## The starting design

The target is a bacterial AMP-dependent synthetase/ligase domain-containing protein, possibly a single domain of it, and the binder is a nanobody.

Target sequence: MYPGEIAKSTPDKPAIIMSDTGESMSFLELHEYAERMANLFQAAGLKPGDHVALCLENRMEFLPICWGAHYAGLYYTAISSRLTAPEMAYIINDCGAGAFITSTYKAQEAIELEDDIPHVFAT

Starting nanobody: EVQLVESGGGLVQPGGSLRLSCTASGMIDNIKFMGWYRQAPGNQRELAATIFSNGNTVYADSVKGRFTISRDKNTVYLQMNSLKPEDTAVYYCHLFYEDSGGYYPDYWGQGTQVTVSS

The two are predicted to dock like this:
Amino acid sequence: MYPGEIAKSTPDKPAIIMSDTGESMSFLELHEYAERMANLFQAAGLKPGDHVALCLENRMEFLPICWGAHYAGLYYTAISSRLTAPEMAYIINDCGAGAFITSTYKAQEAIELEDDIPHVFAT
Amino acid sequence: EVQLVESGGGLVQPGGSLRLSCTASGMIDNIKFMGWYRQAPGNQRELAATIFSNGNTVYADSVKGRFTISRDKNTVYLQMNSLKPEDTAVYYCHLFYEDSGGYYPDYWGQGTQVTVSS
């Protein structure tokens, strides 16, 4: 069952609760976030079957970004924030990602120094 | 299910050598890179060396010229020469591969202790 289906029936039900902060996101919020991300990927020129790469530090936005990729028909690859820039760049290029999404300043800064990196989005 | 089996750690004197090995088991057809990270007490885990499937290598500046990473199929080796007290750490084997779904999961070993002390 997709978040959008749950958002229709129980929009205010919590979908994500962060164990460290208690911060939460409802199914409606998850669905709307995922829709915004899907639109962002499509506006960047990504088409069904393309890849995106993610480097997110156990953050609330991880799940909605993954669902956004799914809504847009994209594959996604999650990359550990503990990797070095050459390791991240290797994975990004090997999977043929058309976009890189990161919530970490370190990953964004390091990747922008590497050659042949796709669109980079910071959350 | 992927398992990483590490060996080769121990106690050595400064200037000595150790060779770490790590074998990946399970259904791993598409290893993209393997490597070694290390963590000293009170510090963050940091890269020591990585070897990619295309044969390229990356070394931390602190070990360049002293450590050599190599790989034979599902086994990665770290030859550690001219060891210094600051090399004392738990060394973790690290593996990335492409699964059948096109995702790149990573796995960590349990770690092997390297102690460089007189």

Every structure and binding effect here is computed rather than measured. Numbering runs sequentially along each chain, not by an antibody scheme.

The nanobody sits against a target helix and the loop preceding it. Binder Phe33 and Phe52 cover target Glu87 and Tyr90, while binder Tyr37 and Thr50 hydrogen-bond to that glutamate. In CDR3, Phe96 meets target Leu83 and Ile91, and Tyr104 reaches target Asp94, which also pairs with binder Lys32. Each round makes replacements in the template, the best design so far.

## Round 1: F52D and S53L

In CDR2, Phe52 rests against target Glu87 and Tyr90, and Ser53 hydrogen-bonds to that tyrosine. The pair of replacements underperforms in silico, and no reliable pose emerges. Putting a carboxylate near a glutamate or removing the serine hydroxyl could each be responsible.

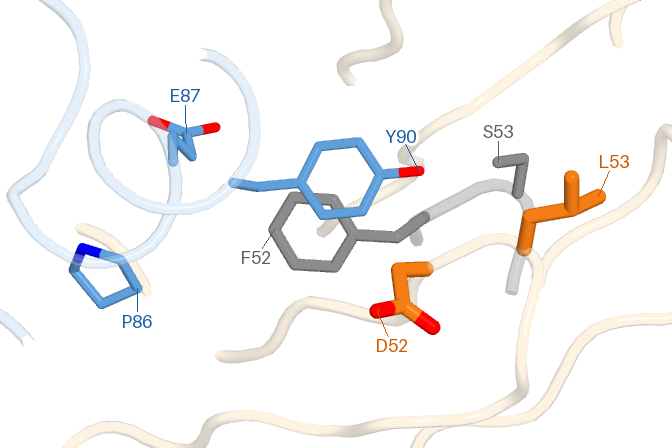
F52D and S53L beside target Pro86, Glu87 and Tyr90, with old side chains gray, new ones orange and target residues blue. Dashes in these pictures mark polar contacts in a single prediction; the description keeps to bonds found in a majority of the models.

## Round 2: F96V

Phe96 in CDR3 lies against target Leu83 and Ile91. Valine brings a large predicted gain, and this design becomes the template. Val96 only grazes target Ile91, so its own contacts do not explain the result. Perhaps removing the bulky ring lets the surrounding interface settle.

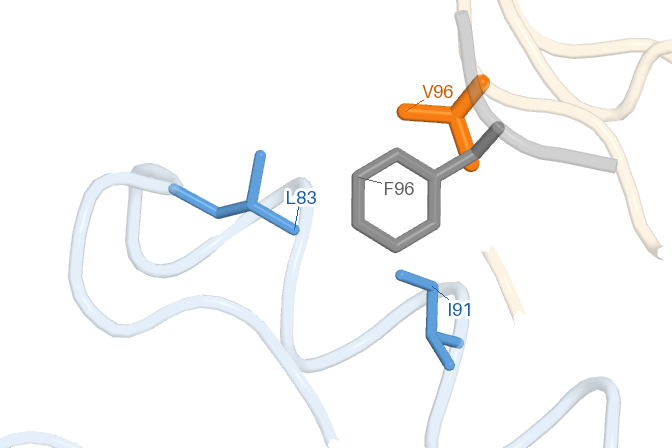
F96V with target Leu83 and Ile91.

## Round 3: F52Y

In the template, Phe52 contacts target Pro86, Glu87 and Tyr90. Predicted binding is weaker with tyrosine. The new hydroxyl bonds to the backbone of target Glu87, but both this ring and binder Val58 lose their packing against target Pro86. The hydrogen bond may not repay that lost nonpolar contact.

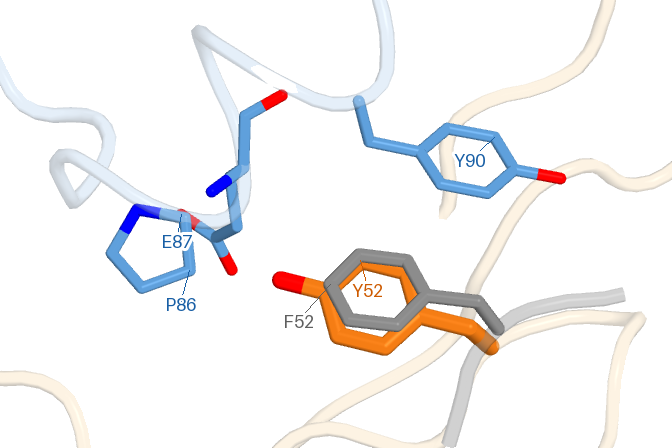
F52Y with target Pro86, Glu87 and Tyr90.

## Round 4: Y104W

Tyr104 in CDR3 nestles among target Thr77, Ile91, Asp94 and Cys95, hydrogen-bonding to the aspartate and the cysteine backbone. The replacement is predicted to be harmful. Tryptophan reaches target Tyr90 but makes neither bond, and binder Lys32 stops packing against target Asp94. Extra aromatic surface seems a poor substitute for the hydroxyl.

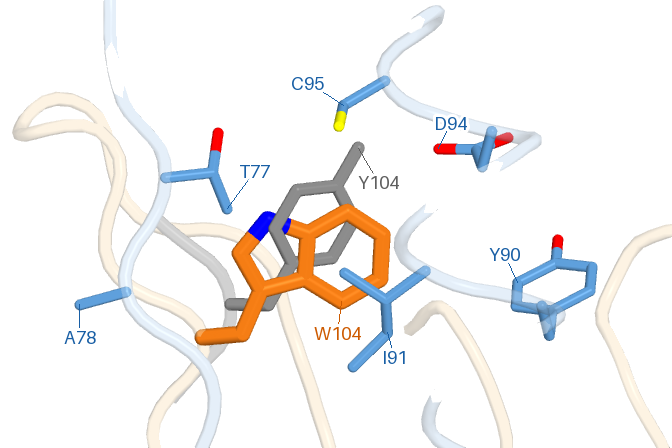
Y104W among target Thr77, Tyr90, Ile91, Asp94 and Cys95.

## Round 5: T50I

Thr50 in CDR2 makes only slight contact with target Glu87 in the template. Isoleucine is predicted to be harmless but is not carried forward. It packs against the glutamate, suggesting room for a modest nonpolar side chain, with little reward.

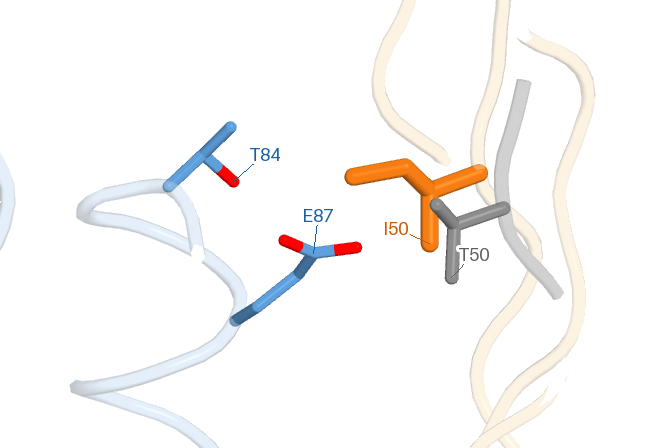
T50I near target Thr84 and Glu87.

## Round 6: F52Y and Y103N

Phe52 covers target Pro86, Glu87 and Tyr90, while Tyr103 in CDR3 brushes target Tyr76 and Ala78. Predicted binding is about unchanged, and the template stays. Tyr52 behaves as in round 3, and Asn103 finds no lasting partner. Y103N appears to offset the cost of F52Y, though the contacts do not show how.

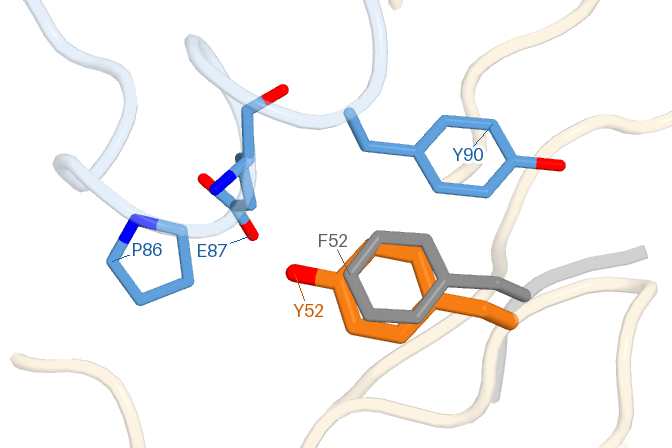
The F52Y replacement beside target Pro86, Glu87 and Tyr90.

## Round 7: F52W

This replacement enlarges the ring that lies on target Pro86, Glu87 and Tyr90. The predicted loss is large, and the nanobody cannot be placed with confidence. An indole may be too bulky for the space phenylalanine occupies.

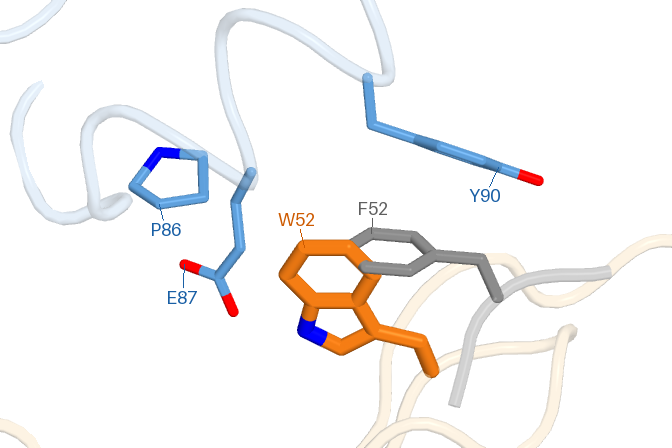
F52W with target Pro86, Glu87 and Tyr90.

## Round 8: E98V and Y104V

Binder Glu98 sits near the like-charged target Asp94, while Tyr104 bonds to that aspartate and the backbone of target Cys95. Together, the valines underperform in silico. Val98 removes the charge conflict, and Val104 contacts target Ala78, Ile79 and Ile91, adding a backbone hydrogen bond to the alanine. However, the tyrosine's bonds disappear, and binder Phe33 and Ser53 lose their hold on target Tyr90. These losses plausibly outweigh the gains, although neither replacement is tested alone.

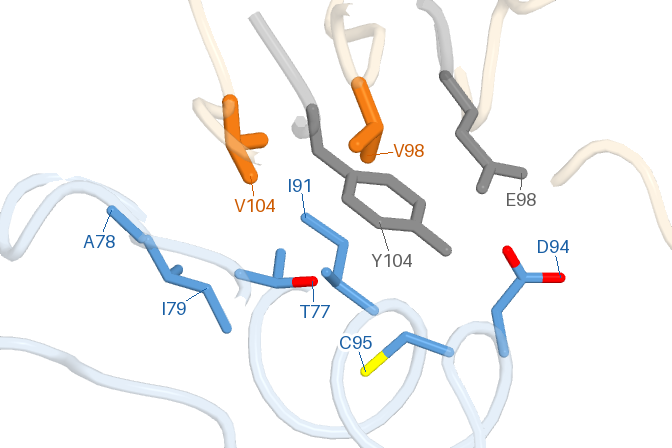
E98V and Y104V with target Thr77, Ala78, Ile79, Ile91, Asp94 and Cys95.

## Round 9: T50R and E98Q

Thr50 lightly touches target Glu87, and Glu98 lies close to target Asp94. Predicted binding becomes much weaker. Arg50 forms a salt bridge with target Glu87 and Gln98 removes a repulsion, yet binder Leu47, Phe52 and Val58 lose their packing against target Thr84, Glu87 and Pro86, respectively. The long arginine may pry this patch apart, but its effect cannot be separated from that of E98Q.

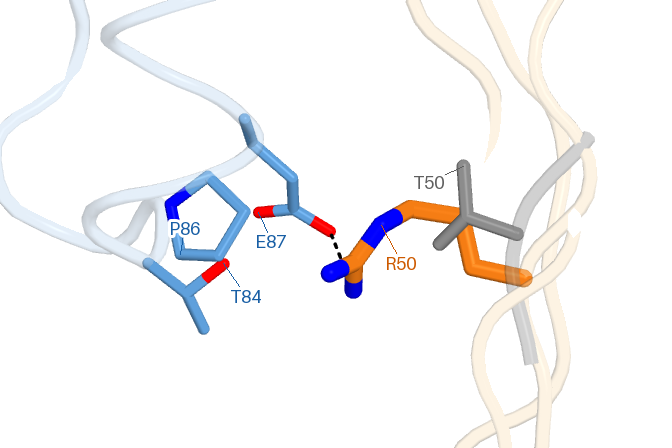
T50R near target Thr84, Pro86 and Glu87.

## Round 10: F33Y and Y103S

Phe33 in CDR1 spans target Glu87, Tyr90 and Ile91, and Tyr103 skims target Tyr76 and Ala78. The design roughly matches the template in silico and is not kept. Tyr33 preserves the packing and adds a hydrogen bond to target Glu87, while Ser103 has no stable contact. The new bond may merely repay the cost of taking a hydroxyl out of water.

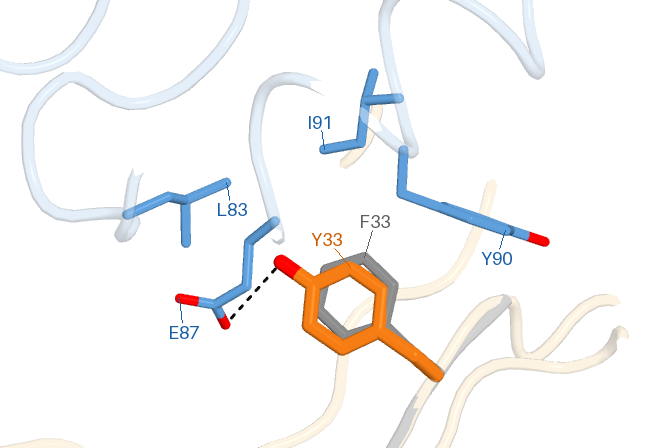
F33Y with target Leu83, Glu87, Tyr90 and Ile91.

## Round 11: G102S and Y104W

The backbone of Gly102 in CDR3 bonds to target Thr77, and Tyr104 bonds to target Asp94 and Cys95. The result is a predicted loss. Ser102 meets target Tyr76 and pairs its backbone with target Ala78, but Trp104 again lacks the tyrosine's hydrogen bonds. Given round 4, tryptophan is the likely liability, and serine does not rescue it.

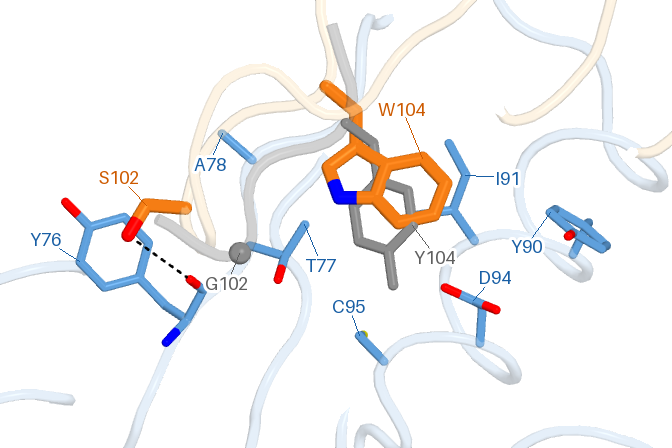
G102S and Y104W with target Tyr76, Thr77, Ala78, Tyr90, Ile91, Asp94 and Cys95.

## Round 12: K32A

Lys32 in CDR1 leans on target Tyr90 and forms a salt bridge with target Asp94. Shortening it leaves predicted binding about level, so the template keeps lysine. Ala32 still touches target Tyr90, although the salt bridge and the hydrogen bond from binder Ser53 are gone. Both may be worth little, as is common where water competes for polar groups.

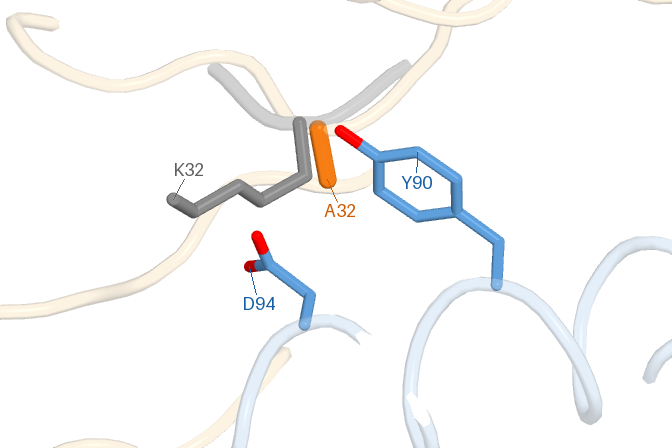
K32A beside target Tyr90 and Asp94.

## Round 13: N54M and Y104K

Asn54 in CDR2 just reaches target Tyr90, while Tyr104 fills the site formed by target Thr77, Ile91, Asp94 and Cys95. The combination is predicted to be harmful. Neither new side chain holds a contact. Binder Tyr103 takes over part of the vacated site and bonds to target Asp94, apparently an incomplete substitute for Tyr104.

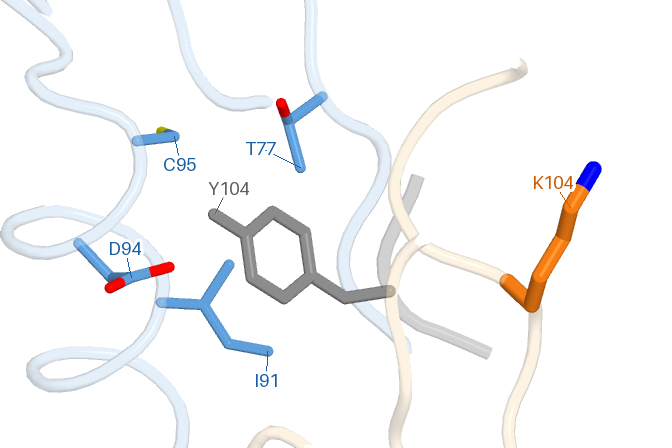
Y104K with target Thr77, Ile91, Asp94 and Cys95.

## Round 14: H94D and G102S

Binder His94 in CDR3 grazes target Leu83 and Glu87, and Gly102 bonds to target Thr77. There is no clear predicted change, and the template stands. The new aspartate forms a salt bridge with target Arg82 but also approaches target Glu87, so attraction and repulsion may cancel. Ser102 has no steady partner, and binder Tyr103 displaces Tyr104 from target Thr77 and Ile91.

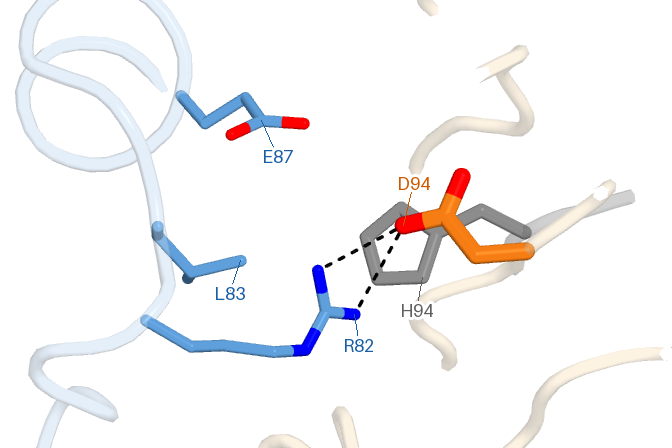
H94D near target Arg82, Leu83 and Glu87.

## Round 15: F52P

Proline replaces the aromatic ring resting on target Pro86, Glu87 and Tyr90. The design underperforms severely in silico, with no dependable pose to inspect. Proline offers less packing surface and restricts the backbone, which could distort CDR2.

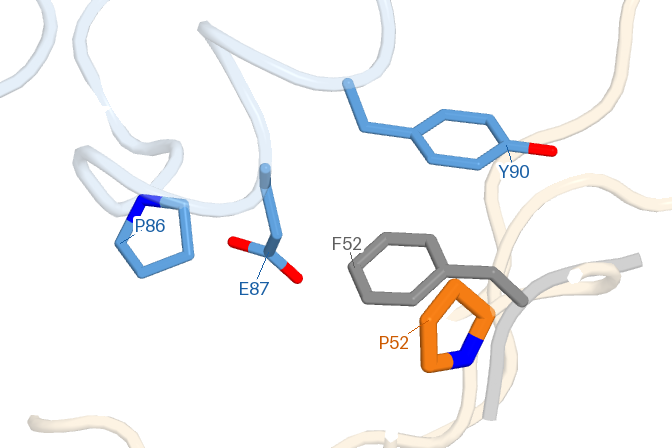
F52P with target Pro86, Glu87 and Tyr90.

## Round 16: H94L and Y103M

Both old residues make marginal contacts, binder His94 with target Leu83 and Glu87, and Tyr103 with target Tyr76 and Ala78. This design outperforms the template in silico, and both replacements are kept. Leu94 packs against target Leu83, and Met103 against target Tyr76. Binder Tyr37 gains a hydrogen bond to the backbone of target Thr84, and binder Asp106 gains one to target Ser80. Better nonpolar fit is a likely reason, though neither replacement can take the credit alone.

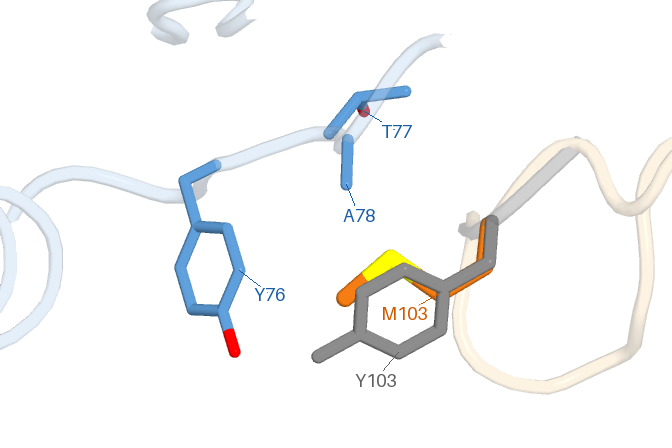
Y103M beside target Tyr76, Thr77 and Ala78.

## The final design

The best design overall carries H94L, F96V and Y103M: EVQLVESGGGLVQPGGSLRLSCTASGMIDNIKFMGWYRQAPGNQRELAATIFSNGNTVYADSVKGRFTISRDKNTVYLQMNSLKPEDTAVYYCLLVYEDSGGMYPDYWGQGTQVTVSS

Its predicted binding is much stronger than that of the starting nanobody, with moderate confidence in the modelled interface.

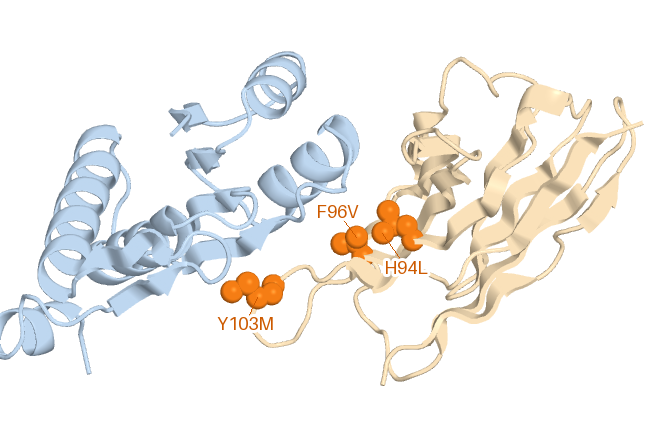
The final complex, with the target pale blue, the binder pale orange and the side chains from H94L, F96V and Y103M as orange spheres.

## What this target wants

The predictions favor aromatic side chains along the target helix. Binder position 52 does best as phenylalanine against target Glu87 and Tyr90, while position 33 appears to accept phenylalanine or tyrosine. Position 104 favors tyrosine, which combines packing with hydrogen bonds to target Asp94 and Cys95. Every design that replaces it shows a predicted loss.

Around target Leu83, the predictions favor aliphatic residues: valine rather than phenylalanine at binder position 96, and leucine at 94 in combination with methionine at 103, which meets target Tyr76. Binder Tyr37 and Thr50 supply neutral hydrogen-bond partners for target Glu87, although position 50 also tolerates isoleucine.

The predictions argue against tryptophan or proline at binder position 52, and against the pairs F52D with S53L and T50R with E98Q. Designs whose replacements form new salt bridges show no predicted gain, and removing the one at binder Lys32 costs little. Preserving close packing appears to matter more here than adding charge pairs.